# Varying a nanobody against a yeast reductase

The target was 2,5-diamino-6-ribosylamino-4(3H)-pyrimidinone 5'-phosphate reductase, an enzyme of riboflavin biosynthesis from Saccharomycetales yeasts. The site consisted mostly of loops, bordered by parts of helices and strands.

Target sequence: MSTLVPLRDDLVPFLEPHLPRPLNKSKGLPFVTLTYAQSLDSMISAGKGKQTVISHLETKTMTHYLRSKHDGILVGAGTVVADDPGLNCRYKPEGDGVLSTPRPIVLDPRFRWNLTKESRVIKTATDGTGLAPWIIVNKGIRDQNREKVRMVESIGGKIIEIDNELSDNKQFQWSQVFTTLYSLGLGSIMVEGGATVINSLLEQPDLVDSVIITIGPVFLGNQGVQVSPNSTVALQNVSWWRGIQDSVLAGQLKK

The binder was a 122-residue nanobody with three binding loops, CDR1, CDR2 and CDR3.

Starting sequence: EVQLVESGGGLVQPGRSLTLSCAASGFIVSQYITGWYRQAPGKQRELVAAIYLTSTYYADSVKGRFTISRDNAKNSIYLQMNSLRPEDTALYYCALSVGKTYPVSLEDVDYWGQGTQVTVSS

A model of the two together, with the target as the first chain:
């Protein structure tokens, strides 16, 4: 495992106004942070299925610091298939602070993620450096995937069925996803991607409490995976942080 | 069905030691924040110690005297209480929280045991 560089001192006060607070407790909703790294040309990867590193060492530590502040980390199925990520936190607070790593959450309606004992999330759960995943699937998917369900649940994970038959387009509604996760005990969710997840949440100002975007000094080109919502989305209460290479934007979606 | 069952409480003299046990069923303890709370008569319930993955937390009043541990094979957590004082007298509860950061507020505890009484008296 690679060691993180120390967290820059000036990142803490920059991030502090945007960290989770129990703002939505009366609504039965978690605090939601949408965060991702992009290129100058608004790409999150160099191509479909390609693992692409955008963040500099100091913003990589920032990402792990953010993970340490959230109960869950949520990604779409495309991200886990492409990247085989650990979805854990390697940031250790100074002093006698308790290690905090988020619950991995994967939105995978048809359970197409082909989990094995070699998957990084499974390895981190078994070696104690991360938690077993919670996987959100369509109703009926558990019965179709009994071996995978047994493997995940045997290490303490969950396969969570959400009934989307009442939806006009048979897609999960974000409010339903977040109320379900809140009812299971998660008060804060950090959402990291992929592009479909990011694009849809950029259009959800009532559900997303913070937006934190890392911008790396690279153009990835028009074959990359783009983040671009369908309509104009503005931010408010914006602040900028300037690193050695990367910049970070933090703010809220304008309602 | 989630259950937390405490044992090991009792009457002890000041300066002595006692070990509390909490056996869990219905979930894997290593996947959650687990710990011990206590409530003295007329007082608010307070966090004593917690364990999460490889990390532990202790209230200032018990640091250096109490040790929390976990046995994953038995799906159990323990509280070793040394150098007991009369002010440690309380009903001790095993607790579990799904996804909160430390310290866990009382309202964020998801499951409680029934409690085991510890009385420190000469």
């Amino acid at each position: 495992m690679s060691t993180l560089v120390p967290l820059r001192d000036d990142l803490v006060p920059f991030l502090e106004p945007h960290l989770p607070r129990p703002l939505n407790k009366s609504k039965g909703l978690p605090f939601v942070t949408l965060t991702y790294a992009q290129s100058l040309d608004s790409m999150i990867s160099a191509g479909k299925g390609k693992q692409t590193v955008i963040s500099h060492l100091e913003t990589k530590t920032m990402t792990h610091y953010l993970r340490s502040k959230h109960d869950g980390i949520l990604v779409g199925a495309g991200t886990v298939v492409a990247d085989d990520p650990g979805l854990n936190c390697r940031y250790k607070p100074e002093g006698d602070g308790v290690l905090s790593t988020p619950r991995p959450i994967v939105l995978d309606p048809r359970f197409r993620w082909n989990l094995t004992k070699e998957s990084r999330v499974i390895k981190t759960a078994t070696d104690g450096t991360g938690l077993a995943p919670w996987i959100i699937v369509n109703k009926g998917i558990r019965d179709q995937n009994r071996e995978k369900v047994r493997m995940v649940e045997s290490i303490g994970g969950k396969i969570i069925e959400i009934d989307n038959e009442l939806s006009d387009n048979k897609q999960f509604q974000w409010s339903q996803v977040f109320t379900t996760l809140y009812s299971l005990g998660l008060g804060s969710i950090m959402v990291e991607g992929g592009a479909t997840v990011i694009n849809s949440l950029l259009e959800q100002p009532d559900l997303v409490d913070s937006v934190i975007i890392t911008i790396g000094p690279v153009f990835l080109g028009n074959q990359g995976v783009q983040v671009s919502p369908n309509s104009t989305v503005a931010l408010q209460n914006v602040s900028w942080w300037r690193g050695i290479q990367d910049s970070v934007l933090a703010g809220q979606l304008k309602k | 069905e989630v259950q937390l069952v405490e044992s090991g409480g009792g009457l002890v003299q000041p300066g002595r030691s006692l070990t509390l046990s909490c056996a869990a069923s219905g979930f894997i303890v290593s996947q959650y924040i687990t710990g011990w709370y206590r409530q003295a008569p007329g007082k608010q319930r307070e966090l004593v110690a917690a364990i999460y993955l490889t990390s532990t937390y202790y209230a200032d009043s018990v640091k250096g005297r109490f040790t929390i541990s976990r046995d994953n094979a038995k799906n159990s957590i323990y509280l070793q209480m040394n150098s007991l004082r009369p002010e440690d007298t309380a009903l001790y509860y095993c607790a579990l929280s799904v996804g909160k950061t430390y310290p866990v507020s009382l309202e964020d505890v998801d499951y409680w045991g029934q409690g085991t009484q510890v009385t420190v008296s000469s």

All structures and outcomes here were predicted by computer, and none was tested experimentally. Residues are numbered sequentially along each chain, not by an antibody scheme.

In the starting model, CDR1 lay against target Arg103 and Gly156, CDR2 followed the target loop from Val98 to Thr101, and CDR3 reached target Trp134 and Gly185. A script chose the changes, building each candidate on the best version so far, called the working design.

## Lys100 to Pro and Tyr102 to Phe

The binder with Lys100 to Pro and Tyr102 to Phe, both in CDR3, was predicted to fall far short of the working design. Lys100 had grazed target Asp71, Gly185 and Gly187, while Tyr102 rested on target Val98. The candidate could not be placed reliably and was dropped. Proline restricts the backbone and removes its amide hydrogen, which may have disturbed the loop, but neither change was tested alone.

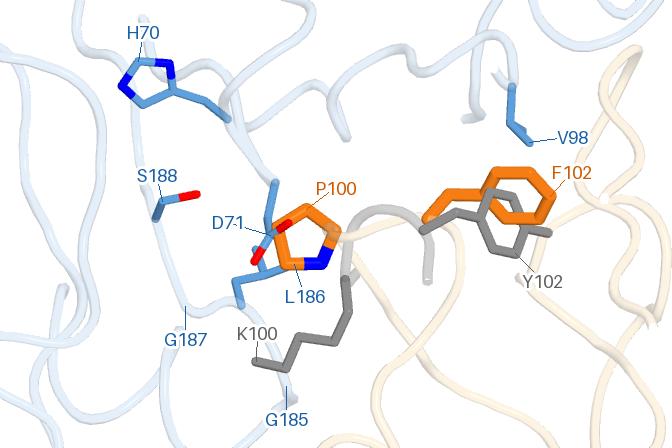
Lys100 to Pro and Tyr102 to Phe overlaid on the earlier pose, with old side chains gray, new ones orange and target residues, including Asp71, Val98 and Gly185, blue. In every panel, a dashed line is a polar contact in that particular model; some don't hold up in repeat predictions, and the text doesn't count them.

## Thr54 to Tyr and Val98 to Leu

Our model estimated that Thr54 to Tyr in CDR2 with Val98 to Leu in CDR3 greatly diminished binding. Binder Thr54 had only brushed target Leu99, whereas binder Val98 sat against target Trp134 and Gly185. Both replacements added bulk, so crowding was plausible, though no dependable complex emerged to show it. Neither was kept.

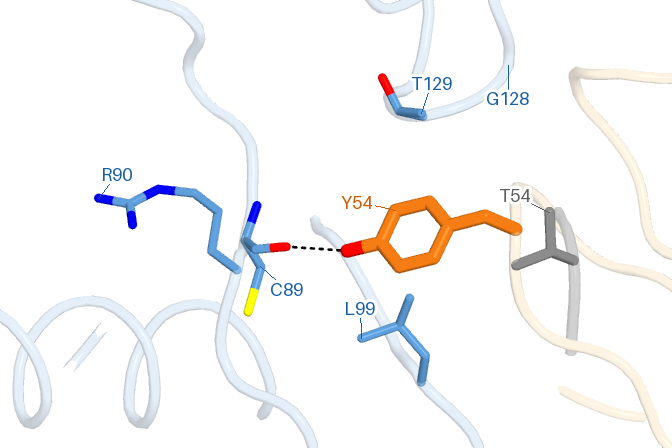
Thr54 to Tyr near target Arg90, Leu99 and Thr129.

## Gly99 to Trp

Had Gly99 to Trp been adopted, the target would have been held far more weakly, according to the prediction. This CDR3 glycine had lightly touched target Asp71 and Leu186, and with tryptophan the model found no convincing arrangement. The loop may have lacked room for a large ring, or needed glycine's backbone freedom.

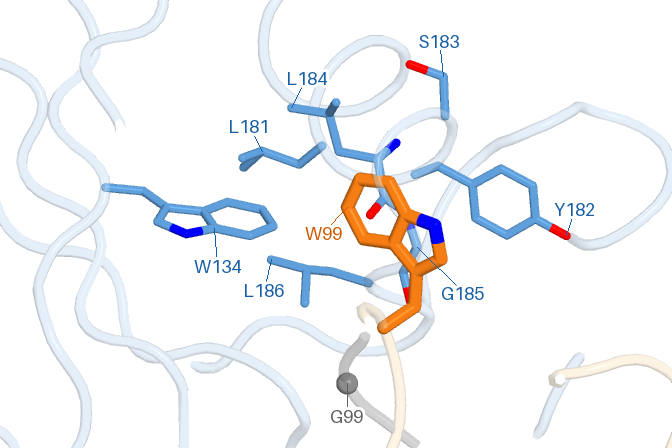
Gly99 to Trp overlaid on the earlier pose, near target Trp134, Leu184 and Leu186.

## Gln31 to Phe and Thr56 to Phe

The variant with Gln31 to Phe in CDR1 and Thr56 to Phe in CDR2 was expected to bind far worse and was set aside. Gln31 had hydrogen-bonded to target Arg103 and the backbone of Ala132, while nestling against Leu131 and Gly156. Thr56 had merely skimmed target Val98. The new placement was uncertain, but phenylalanine cannot supply glutamine's side-chain hydrogen bonds, a possible contributor to the loss.

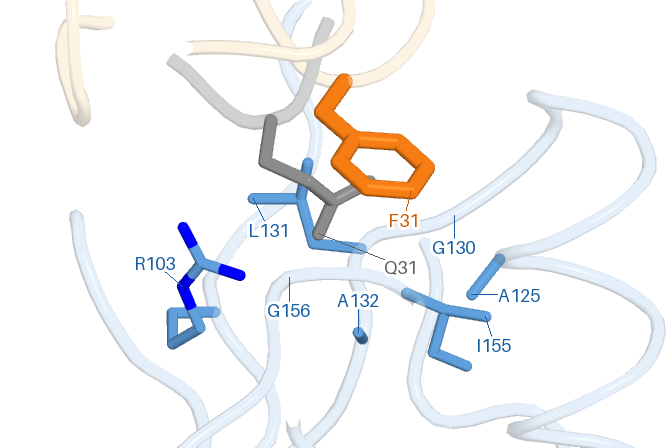
Gln31 to Phe among target Arg103, Leu131, Ala132 and Gly156.

## Gln31 to Asp and Tyr52 to Ile

The binder with Gln31 to Asp and Tyr52 to Ile underperformed the working design by a wide computed margin and was discarded. In CDR2, Tyr52 had leaned on target Ser100 and Leu131 and hydrogen-bonded to the backbone of target Thr101. No trustworthy structure resulted. Aspartate might seem a good partner for target Arg103, but it is shorter than glutamine and lacks its donor group, while isoleucine removed an aromatic face. Either could have mattered.

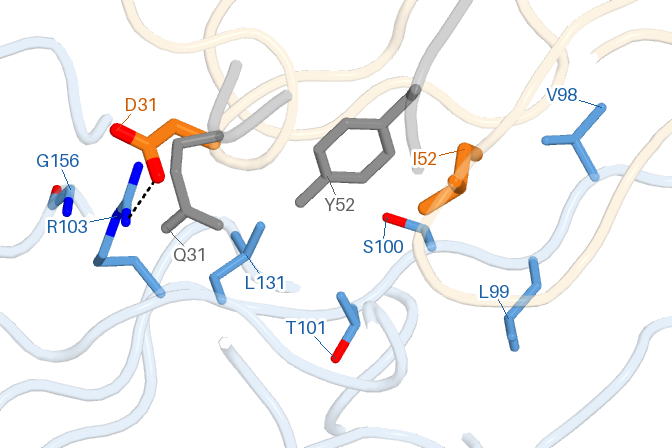
Gln31 to Asp and Tyr52 to Ile beside target Ser100, Thr101, Arg103 and Leu131.

## Tyr32 to Trp and Val98 to Met

Our model estimated that Tyr32 to Trp with Val98 to Met sharply reduced binding, so the working design stood. Tyr32, in CDR1, had sat at the fringe of target Arg103, Gly156 and Lys158. Methionine put a longer chain where valine had met target Trp134. It may have fitted poorly, but the candidate gave no reliable contacts to inspect.

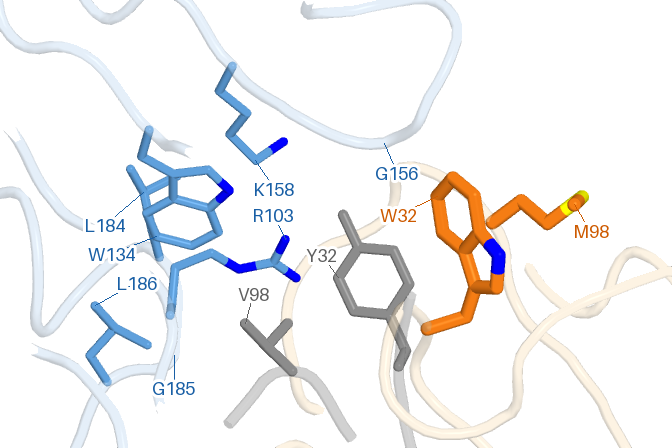
Tyr32 to Trp and Val98 to Met near target Arg103, Trp134, Lys158 and Gly185.

## Tyr32 to Phe and Gly99 to Tyr

Adopting Tyr32 to Phe and Gly99 to Tyr would have greatly loosened the predicted grip, and both were left behind. The original residues had made only faint contacts, yet the model could no longer settle on a complex. The echo of Gly99 to Trp suggested that position 99 did not tolerate large rings, although Phe32 may have contributed.

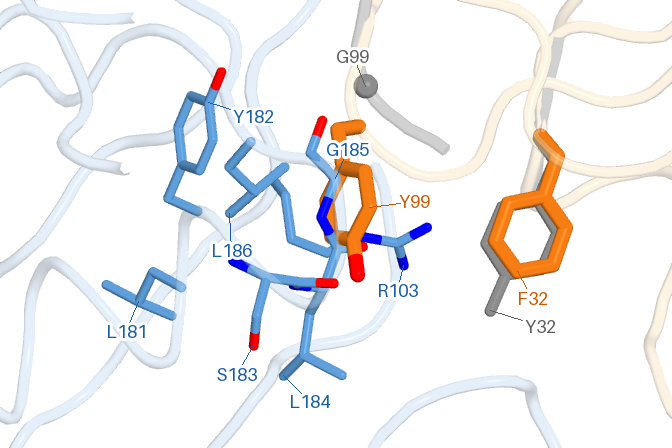
Gly99 to Tyr and Tyr32 to Phe overlaid on the earlier pose, near target Arg103, Leu184 and Leu186.

## Lys100 to Gly and Tyr102 to Asn

The variant with Lys100 to Gly and Tyr102 to Asn was expected to bind about equally well and was not carried forward. The Gly100 backbone hydrogen-bonded to target Asp71, and Asn102 preserved the contact with target Val98. Neither the lysine's charge nor the tyrosine's ring seemed essential, which cast more suspicion on proline in the first candidate.

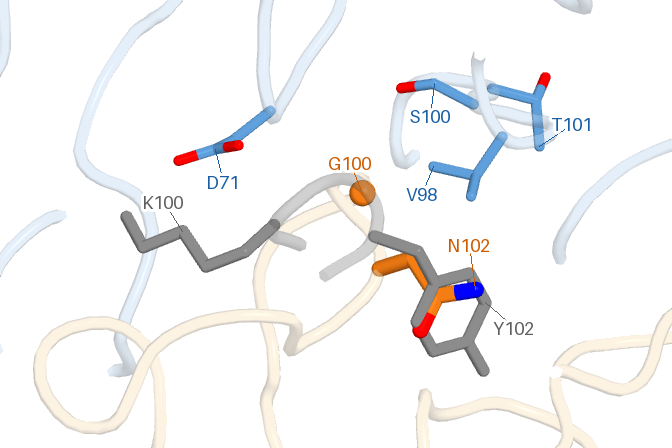
Lys100 to Gly and Tyr102 to Asn near target Asp71 and Val98, with the old binder overlaid on the new pose.

## Val98 to Gln

The binder with Val98 to Gln was predicted to underperform the working design, so valine stayed. Glutamine made no lasting contact where valine had met target Trp134 and Gly185, and binder Tyr52 also lost its packing against target Ser100. This isolated change suggested a preference for a compact hydrophobic residue, consistent with the leucine and methionine candidates.

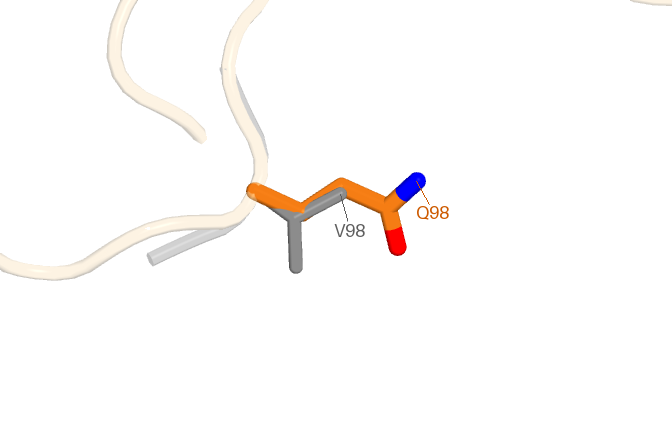
Val98 to Gln, with the old binder overlaid on the new pose and no target residue close enough to draw.

## Tyr57 to Phe

Our model estimated that Tyr57 to Phe in CDR2 left binding essentially unchanged. Without its hydroxyl, the ring went from grazing target Val98 to resting against it. The closer contact brought no evident benefit, and tyrosine remained.

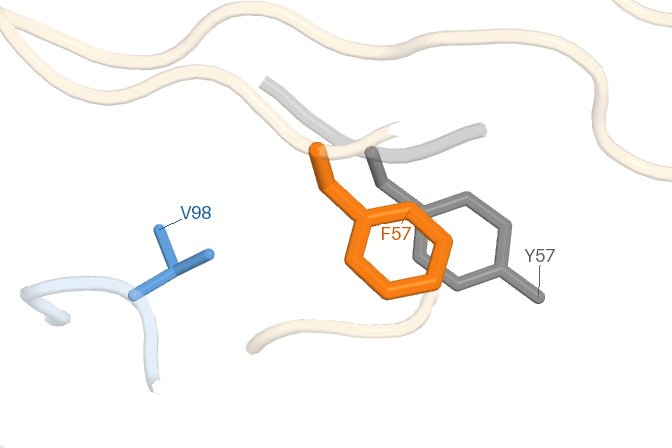
Tyr57 to Phe beside target Val98.

## Lys100 to Thr

With Lys100 to Thr, the target was predicted to be held more tightly, and this candidate became the working design. Where lysine had made glancing contacts, threonine hydrogen-bonded to the backbone of target His70, Asp71 and Thr101. It also fitted against target Asp71 and Pro102, and its own backbone bonded to Asp71.

Next door, binder Thr101 gained contact with target Lys69 and His70, plus a backbone hydrogen bond to Asp71. Glycine at 100 had also bonded to Asp71 without a net gain, so threonine's short, hydroxyl-bearing side chain probably made the difference by pairing with exposed target backbone.

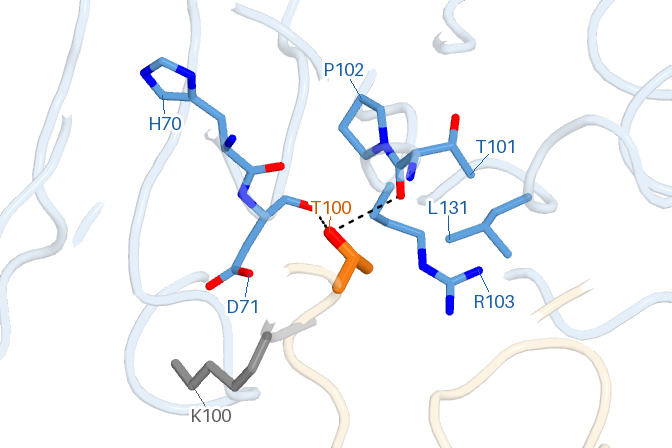
Lys100 to Thr among target His70, Asp71, Thr101 and Pro102, with the old binder overlaid on the new pose.

## Tyr32 to Val and Tyr52 to Phe

The variant with Tyr32 to Val and Tyr52 to Phe was expected to bind better, and both changes were carried forward. Val32 only brushed target Arg103. Phe52 gave up the hydrogen bond to target Thr101 but laid its ring against that residue and Leu131. Meanwhile, binder Gln31 lost its packing with target Gly156, as did binder Leu53 with target Thr101. These contacts did not readily explain the gain.

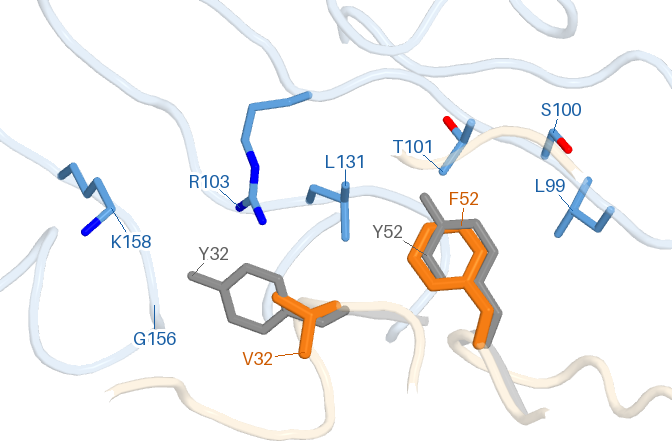
Tyr52 to Phe and Tyr32 to Val near target Thr101, Arg103 and Leu131.

## Phe27 to Trp and Asp110 to Asn

The binder with Phe27 to Trp in CDR1 and Asp110 to Asn in CDR3 was predicted to outbind the working design and replaced it. Phenylalanine had scarcely reached target Lys158, whereas the larger tryptophan lay against both Lys158 and Trp134. Binder Gln31 regained target Gly156, while binder Ile28 lost target Ile155. Position 110 shed a negative charge but remained on the edge of target Gly185. The added ring surface, the altered charge or both may have helped.

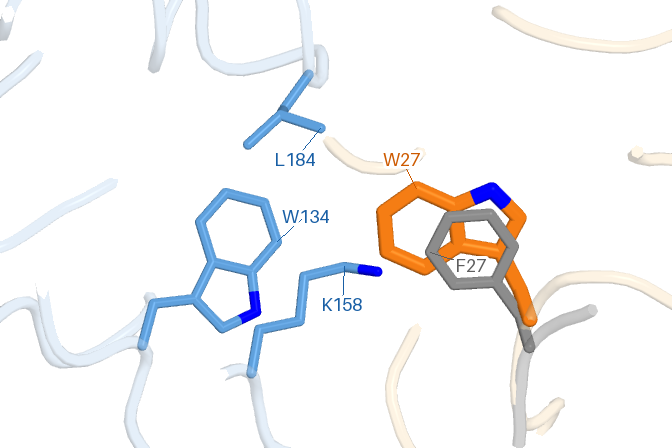
Phe27 to Trp beside target Trp134, Lys158 and Leu184.

## Trp27 to Phe and Val32 to Tyr

Our model estimated that the reversals Trp27 to Phe and Val32 to Tyr made little difference to binding, and neither was kept. Position 27 lost its hold on target Trp134 and Lys158, and Tyr32 stayed peripheral. However, binder Ile28 picked up target Ile155, binder Gln31 picked up target Ala132, and binder Leu53 traded target Leu131 for Thr101. These shifts may have offset one another, so the pairing of Trp27 and Val32 appeared dispensable.

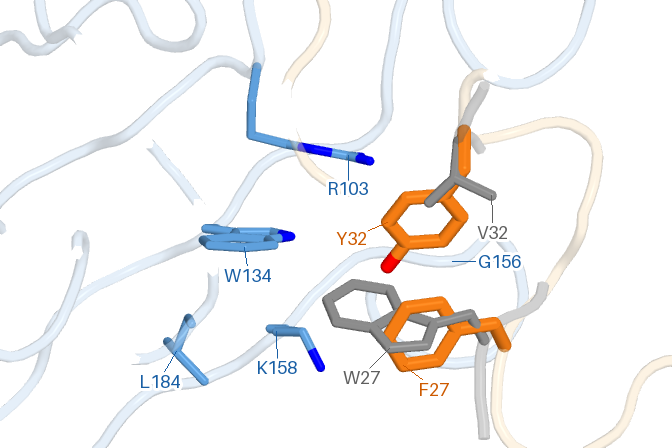
Trp27 to Phe and Val32 to Tyr near target Arg103, Trp134 and Lys158.

## What this target wants from a binder

The best design combined Phe27 to Trp, Tyr32 to Val, Tyr52 to Phe, Lys100 to Thr and Asp110 to Asn. It was predicted to bind far better than the start, with a confidently modelled interface.

Final sequence: EVQLVESGGGLVQPGRSLTLSCAASGWIVSQVITGWYRQAPGKQRELVAAIFLTSTYYADSVKGRFTISRDNAKNSIYLQMNSLRPEDTALYYCALSVGTTYPVSLEDVNYWGQGTQVTVSS

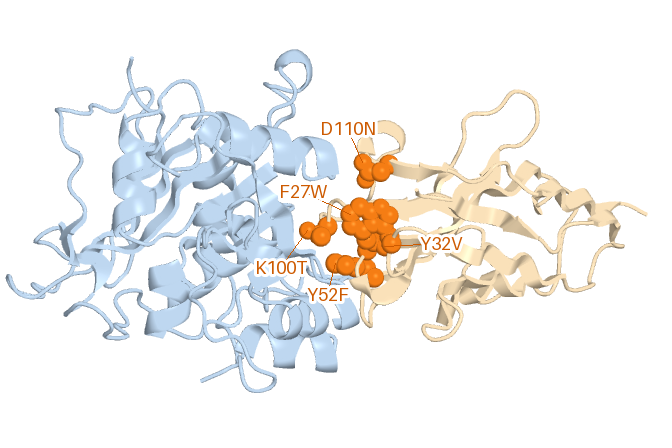
The whole final complex, with the target pale blue, the binder pale orange and side chains that differ from the start as orange spheres.

The predictions favored short polar residues facing the target loop around His70 and Asp71. Binder Thr100 was the only gain traced to a single change, and binder Thr101 bonded alongside it. Binder Gln31 supplied another polar anchor at target Arg103 and Ala132, and binder Ser55 bonded to the backbone of target Leu99.

Around these bonds, the models favored well-fitted hydrophobic side chains: a compact valine at binder 98 against target Trp134, and an aromatic ring at 52, flanked by Leu53, against target Leu131. Binder positions 27, 32, 57 and 102 appeared more permissive.

The clearest things to avoid were a large ring in place of binder Gly99 and glutamine in place of binder Val98. With less certainty, because the changes came in pairs, the predictions also argued against longer hydrophobic residues at 98, proline at 100, isoleucine at 52, and phenylalanine or aspartate at 31.